# A minibinder against an acidobacterial IPT/TIG domain

A methionine sits in a loop of the target, an IPT/TIG domain-containing protein from unclassified Acidobacteriota, and offers a flexible, greasy side chain among polar and charged neighbours. Our 67-residue minibinder lays its helix against it. Every structure and binding outcome here is computed, not measured.

Target sequence: MITLQNKPQIQVSTSRVKSGDLVFVMGTGFTPDRTAMSHLRRPDGSEYNPLRLRTNGRGEFSHKIDTTMLDTGAFEVWVEDEASKVLSNRTQFTVE

Starting binder: GLIRVNDKRGLIISWRVEGDRLYVYVRDRDGKARRVVLDEPIDASDPSDVRDILAQRFAEIIEALEA

The predicted pose of the binder on its target:
């Protein structure tokens, strides 16, 4: 019997930024000291290649996104705990 | 590859993949230049995959340039 104990969750520092400003993606409830796969959907609906992040000893991460090279529009982000294959909640931010 | 970034710094970014590493060369309009090595396994010889990495990791590139 396998008990799922991870509750991968993310928050973004702001839901709206001007191009060139920063968005921080903060994660909790991930498997400690492992890979987390960050997924980002563009305003046109296509996805970036997943980005590999590392979690710390408490199962947390902080990922800084500089929006300079991103298109304007609404983005959606979610992160997979690679060890458990559990996906975080999805959250959005808009680049103006 | 070579990318011109539409920002106030006038950045020009070039890159090459060598083994499992992405070498990124960034230069601003004043000629200040830095080399950034991204230690990510790169499956992408495809330029669009490299651009995706650069876009998502742009903050690291700027930090290196401005350090």
């Amino acid at each position: 019997m396998i008990t799922l104990q991870n509750k991968p969750q993310i928050q973004v520092s702001t839901s709206r930024v001007k191009s060139g400003d920063l968005v921080f993606v903060m994660g909790t409830g991930f498997t400690p000291d492992r890979t987390a796969m960050s997924h980002l959907r563009r305003p046109d609906g296509s996805e970036y290649n997943p980005l590999r992040l590392r979690t710390n000893g408490r199962g947390e991460f902080s990922h800084k996104i500089d929006t300079t090279m991103l298109d304007t529009g609404a983005f959606e982000v979610w992160v997979e705990d690679e060890a458990s294959k559990v996906l975080s909640n999805r959250t959005q931010f808009t680049v103006e | 590859g070579l990318i011109r970034v539409n920002d106030k710094r006038g950045l020009i970014i070039s890159w090459r993949v060598e083994g499992d590493r992405l070498y990124v060369y960034v230069r601003d309009r004043d000629g200040k230049a830095r080399r950034v090595v991204l230690d990510e396994p790169i499956d992408a010889s495809d330029p669009s995959d490299v651009r995706d990495i650069l876009a998502q990791r742009f903050a690291e590139i700027i930090e290196a340039l401005e350090a």

The binder's Leu54, Ala55 and Phe58 gather around that methionine, target Met69. Along the same helix, Asp52 and Glu63 form salt bridges with target Arg42 and Lys64, respectively. Each candidate is made from the best binder so far, the incumbent, and compared with it.

## The helix and the strands behind it

The first candidate combines p.Arg51Glu, p.Arg57His and p.Phe58Leu in the helix. Arg51 grazes target Met69, Arg57 rests on target Leu51, and Phe58 covers target Asp66, Thr68 and Met69. This variant is predicted to be a far weaker binder than the incumbent. The new side chains keep the same partners, but binder Leu54 loses target Met69. We cannot blame any one change.

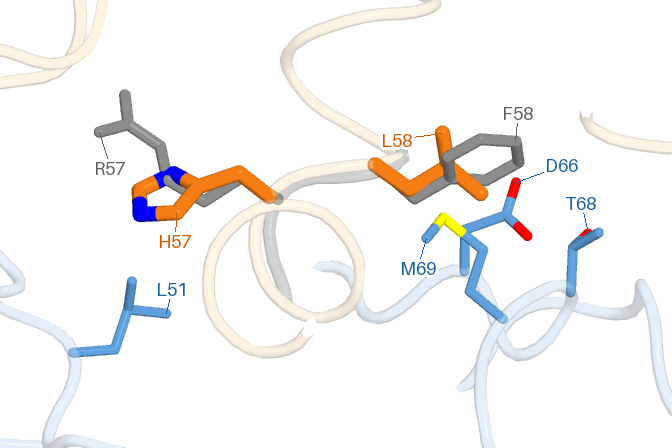
Binder p.Phe58Leu and p.Arg57His, with old side chains gray, new ones orange, and target Leu51, Asp66, Thr68 and Met69 blue. These views use one predicted model apiece and draw its polar contacts as dashes; the description keeps to bonds found in a majority of the models.

In the second strand, p.Glu18Lys reverses a charge that has no steady target partner. According to the prediction, it makes the binder no better or worse at holding the target. The lysine finds no partner either, which probably explains the indifference.

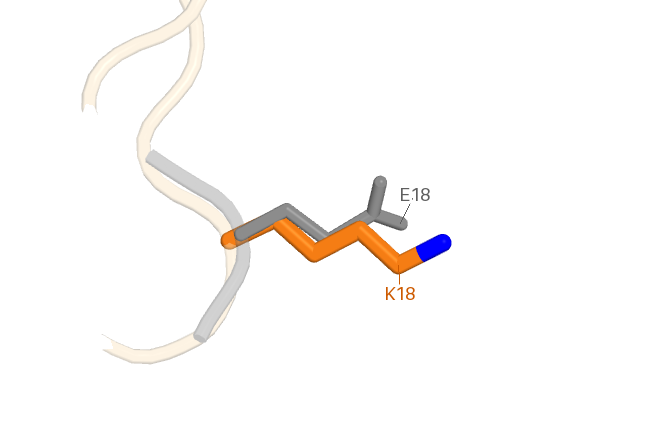
Binder p.Glu18Lys, with no target residue close enough to draw.

Back on the helix, p.Glu63Pro replaces the glutamate paired with target Lys64. With it applied, predicted binding is greatly reduced. The salt bridge disappears, and proline, lacking an amide hydrogen, may also disturb the helix.

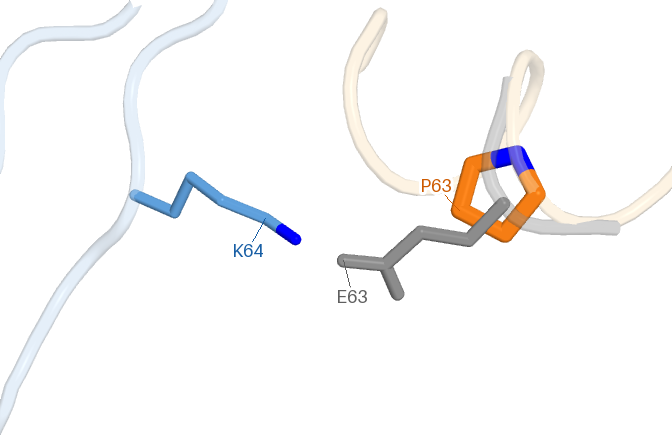
Binder p.Glu63Pro beside target Lys64.

Next come p.Ala33Pro in the fourth strand, p.Ile42Val in a loop and p.Arg51Glu. Of the old residues, only Arg51 brushes the target, at Met69. The variant's computed affinity sinks below the incumbent's. None of the replacements holds a steady contact, and binder Leu54 again leaves target Met69, despite gains elsewhere at target Asn49 and Arg52. Both candidates containing p.Arg51Glu lose that packing, making it a suspect, though it is never tested alone.

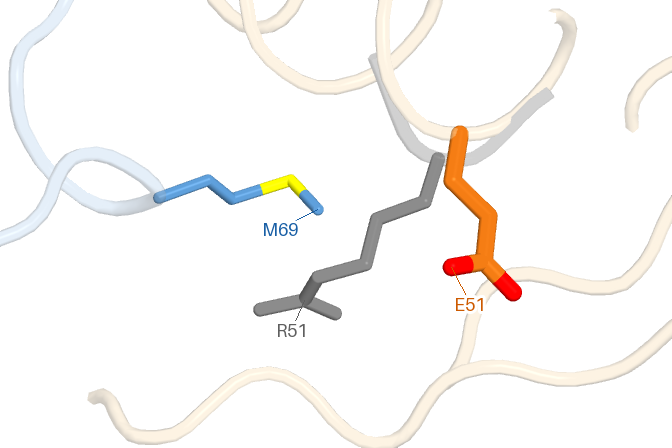
Binder p.Arg51Glu beside target Met69.

In the first strand, p.Leu2Val shortens a residue with no steady target contact. It is a neutral change for predicted binding. Valine also stays off the target, and new packing between binder Pro41 and target Arg52 brings no evident benefit.

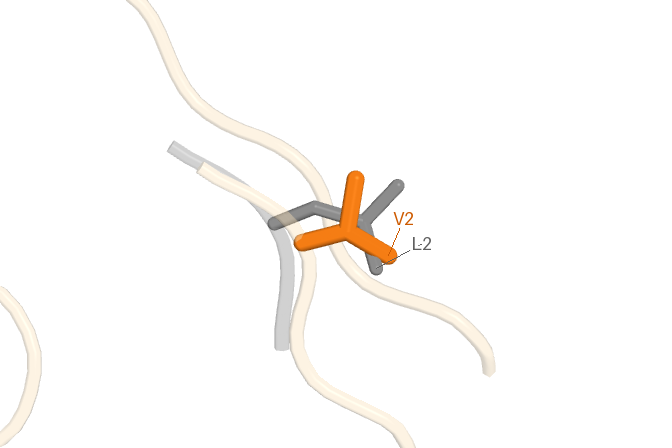
Binder p.Leu2Val, with no target residue in drawing range.

## Around the target's hydrophobic side chains

The change p.Val5Ile enlarges a loop residue that skims target Thr68 and Met69. In modelled binding, this variant is about level with the incumbent. Isoleucine does settle against target Met69, but an extra methylene here may bury too little to matter.

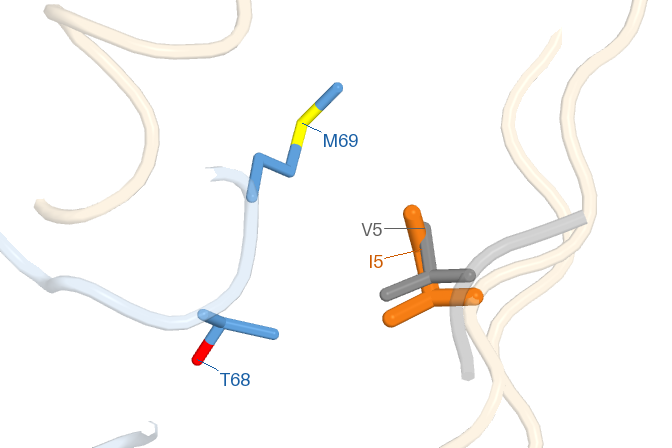
Binder p.Val5Ile with target Thr68 and Met69.

With p.Gln56Phe, a ring replaces a helix glutamine that leans on target Tyr48 and hydrogen-bonds to the backbone of target Asn49. The prediction leaves the binder about as good at holding the target as before. Phenylalanine reaches target Ser38, Leu40, Tyr48, Leu51 and Ile65, so wider packing plausibly offsets the lost hydrogen bond. The starting design remains the incumbent.

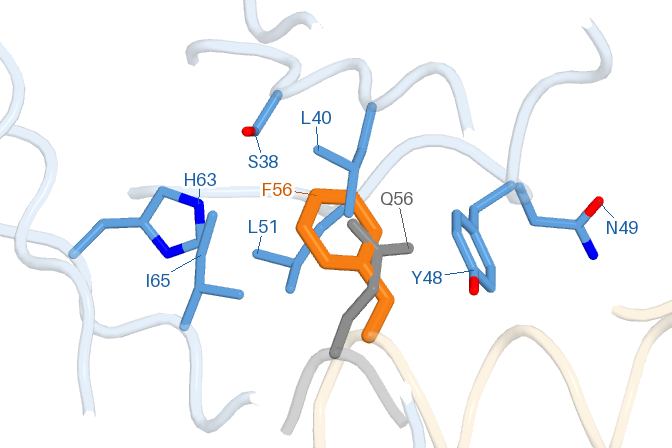
Binder p.Gln56Phe among target Ser38, Leu40, Tyr48, Asn49, Leu51, His63 and Ile65.

## Polar contacts along the helix

One candidate brings together p.Glu40Asn, p.Asp49Ala and p.Ala67Gln. Glu40 just reaches target Arg52, Asp49 hydrogen-bonds to target Asn49, and the terminal Ala67 has no steady contact. With these applied, predicted binding is enhanced, and all three carry forward. Asn40 and Gln67 have no steady partner in this model, while Ala49 only brushes target Asn49 and binder Asp52 now packs against it. Shedding negative charge may help, but the credit cannot be divided.

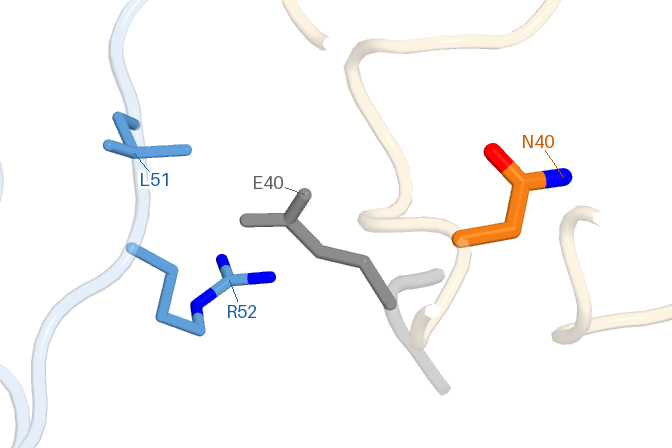
Binder p.Glu40Asn with target Leu51 and Arg52.

Late in the helix, p.Ile62Ser replaces a residue in glancing contact with target Asp66. The variant's expected affinity rises above the incumbent's, and the serine is kept. Its contact is equally light, while binder Asn40 now meets target Arg52. A small polar group may suit the nearby carboxylate better, though the contacts hardly settle it.

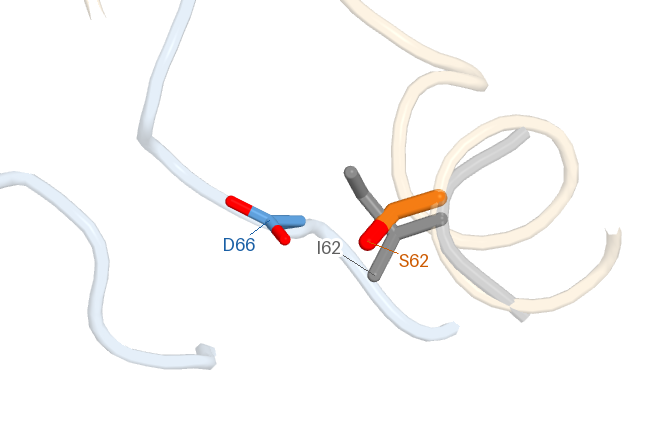
Binder p.Ile62Ser beside target Asp66.

Now take p.Ile13Val, p.Asp52Glu and p.Glu63Lys together. Ile13 grazes target Met69, Asp52 engages target Arg42, Tyr48 and Asn49, and Glu63 pairs with target Lys64. The combination is a large setback for predicted binding. Glu52 retains its partners, but Val13 and Lys63 have none, and binder Asp20 and Asn40 let go of target Arg52. Repulsion between Lys63 and target Lys64 is a plausible contributor, and the earlier proline also broke this salt bridge.

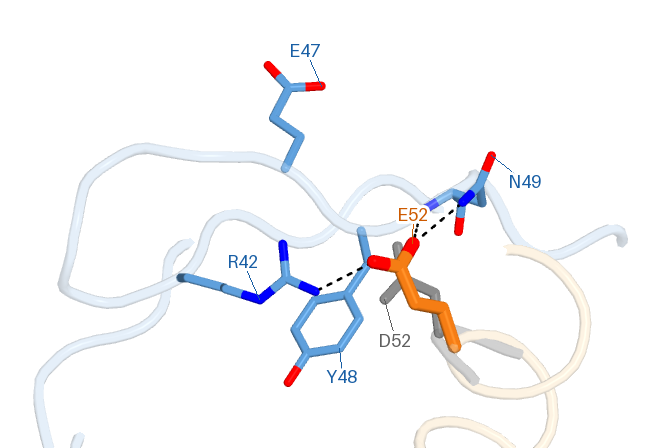
Binder p.Asp52Glu with target Arg42, Glu47, Tyr48 and Asn49.

## Facing target Thr68

The change p.Asn6Ala trims a loop residue that lightly touches target Thr68. This variant is modelled as a weaker binder than the incumbent. Alanine makes no steady contact, and binder Asn40 loses its packing on target Arg52. The asparagine may help shape its loop, since so faint a contact explains little.

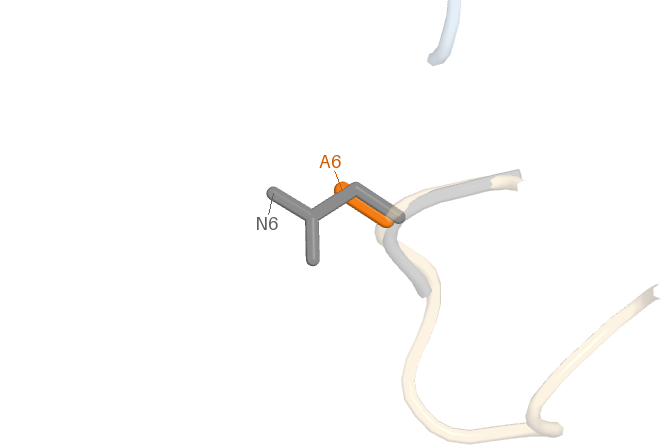
Binder p.Asn6Ala, with no target residue near enough to show.

Here p.Phe58Leu returns alone, replacing the ring over target Asp66, Thr68 and Met69. According to the prediction, it makes the binder better at holding the target, and it joins the incumbent. Leucine keeps those partners, while binder Ile3 gains packing on target Met69, Asp7 on target Thr68, and Arg9 forms a salt bridge with target Asp66. The smaller hydrophobe probably lets the binder's N-terminal region draw closer. The first candidate's loss therefore likely reflects its other changes or its different background.

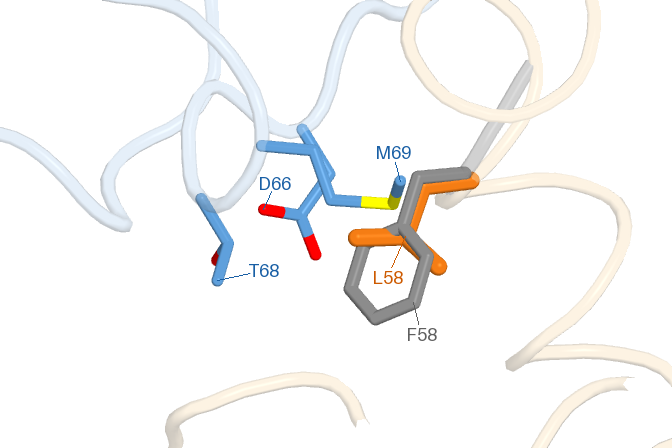
Binder p.Phe58Leu against target Asp66, Thr68 and Met69.

## The approach loop and the helix face

In the loop leading to the helix, p.Asp43Thr alters a residue whose backbone hydrogen-bonds to target Asn49. With it applied, computed binding is sharply reduced. Threonine has no steady contact, and binder Pro41 and Ile53 also lose target Asn49. Because the original bond uses the backbone, I suspect aspartate supports a loop shape that branched threonine does not.

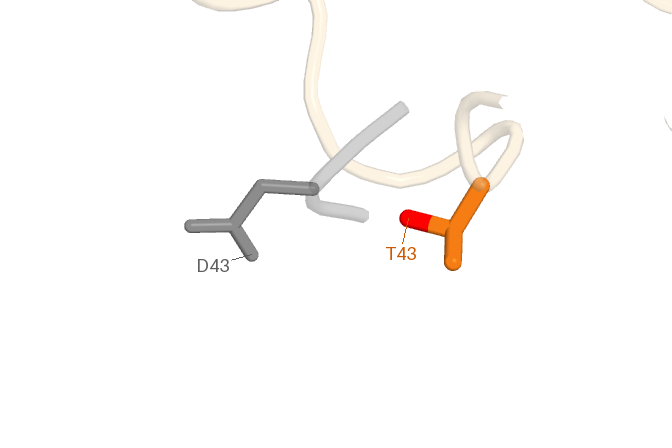
Binder p.Asp43Thr, with the old binder laid onto the new pose and no target residue close enough to draw.

On the helix, p.Leu58Glu puts a carboxylate where leucine meets target Asp66, Thr68 and Met69. Predicted affinity falls far below the incumbent's. The variant cannot be placed reliably on the target, so there are no new contacts to interpret. Burying an acid beside target Asp66 is probably costly in a spot that accepts leucine or phenylalanine.

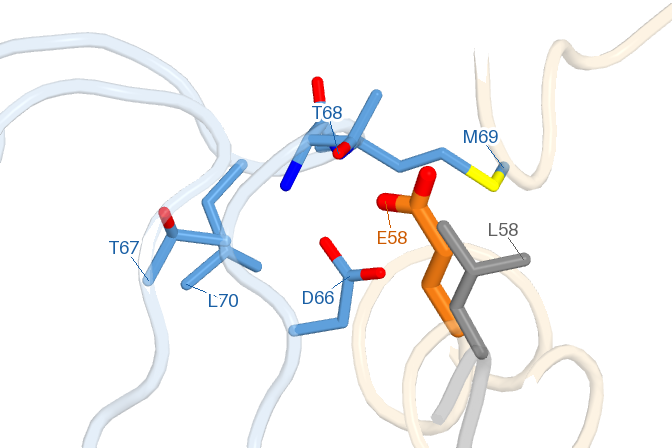
Binder p.Leu58Glu laid onto the earlier design's pose, with target Asp66, Thr67, Thr68, Met69 and Leu70.

The change p.Pro41Asp replaces a loop proline that lies against target Arg52 and hydrogen-bonds through its backbone to target Asn49. It is a setback for modelled binding. Aspartate keeps the packing and even adds a salt bridge to that arginine, but the backbone bonds from binder positions 41 and 43 to target Asn49 vanish. Binder Asn40 also loses target Leu51 and its bond to the backbone of target Arg52. Proline's rigidity seems worth more than the charge pair.

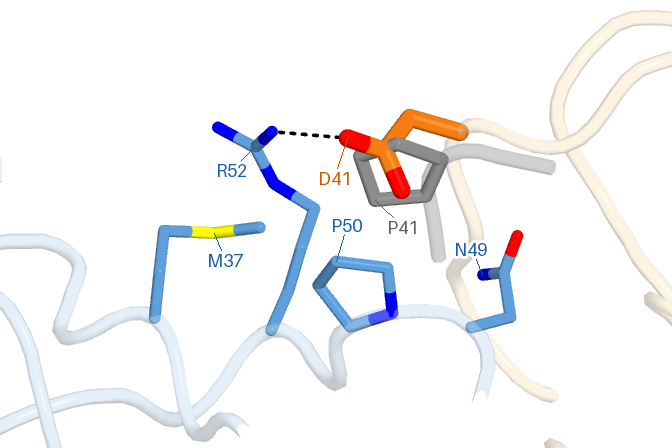
Binder p.Pro41Asp with target Met37, Asn49, Pro50 and Arg52.

Another candidate combines p.Asp39Glu, p.Asn40Tyr and p.Ala49Tyr. In the incumbent, Asp39 pairs with target Arg52, and Ala49 rests on target Asn49. Asn40 now lies against target Leu51 and hydrogen-bonds to the backbone of target Pro50 and Arg52. This variant is expected to be a much weaker binder. Glu39 loses the salt bridge and Tyr40 merely grazes target Arg52. Tyr49 stays on target Asn49, which gains a hydrogen bond from binder Asp52 but loses binder Pro41, Asp43 and Ile53. Added bulk may displace the loop, though no change is isolated.

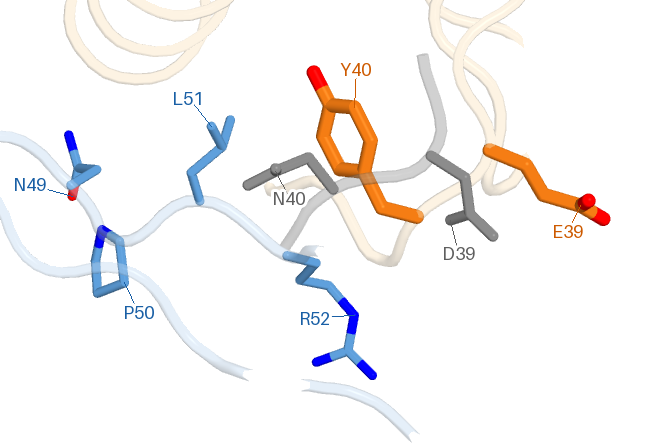
Binder p.Asn40Tyr and p.Asp39Glu with target Asn49, Pro50, Leu51 and Arg52.

With p.Pro41Leu, a flexible hydrophobe replaces the proline that contacts target Asn49 and Arg52. The prediction makes this binder far worse at holding the target. Leucine finds no steady contact, binder Asp39 loses its salt bridge, and binder Asn40 parts from target Pro50 and Leu51. Neither an acid nor a hydrophobe stands in for proline, which again suggests that backbone shape matters.

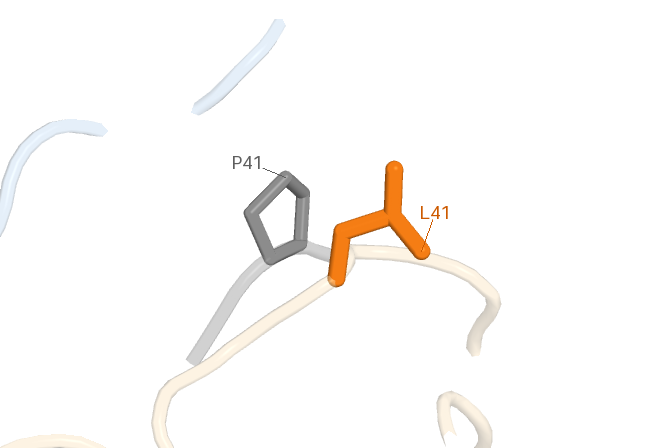
Binder p.Pro41Leu, with the old binder laid onto the new pose and no target residue in drawing range.

## The whole interface

The best design carries p.Glu40Asn, p.Asp49Ala, p.Phe58Leu, p.Ile62Ser and p.Ala67Gln. It is predicted to bind far better than the start, with a confidently modelled interface.

Final binder: GLIRVNDKRGLIISWRVEGDRLYVYVRDRDGKARRVVLDNPIDASDPSAVRDILAQRLAEISEALEQ

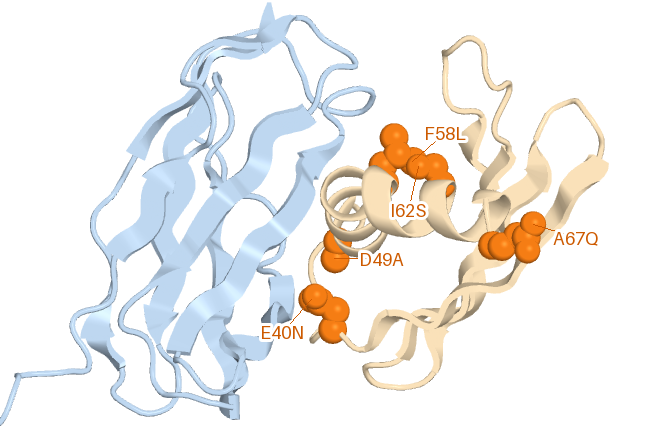
The final complex, with the target pale blue, the binder pale orange and side chains that differ from the start as orange spheres.

On the binder's helix, the predictions favor a medium-sized hydrophobe at 58, facing target Asp66, Thr68 and Met69, and a small polar residue at 62. Acids at 52 and 63 meet target Arg42 and Lys64, while position 56 accepts either glutamine's hydrogen bonding or phenylalanine's packing.

Along the target's Asn49 to Arg52 stretch, they favor the binder's Asp39, Asn40, Pro41 and Asp43: short polar side chains around a rigid proline, with hydrogen bonds involving both backbones. They argue against an acid at 58, losing the acid at 63, or replacing Asn6, Pro41 or Asp43, and less certainly against glutamate at 51 or extra bulk at 39, 40 and 49. A new contact is unlikely to pay if it costs the loop its backbone hydrogen bonds.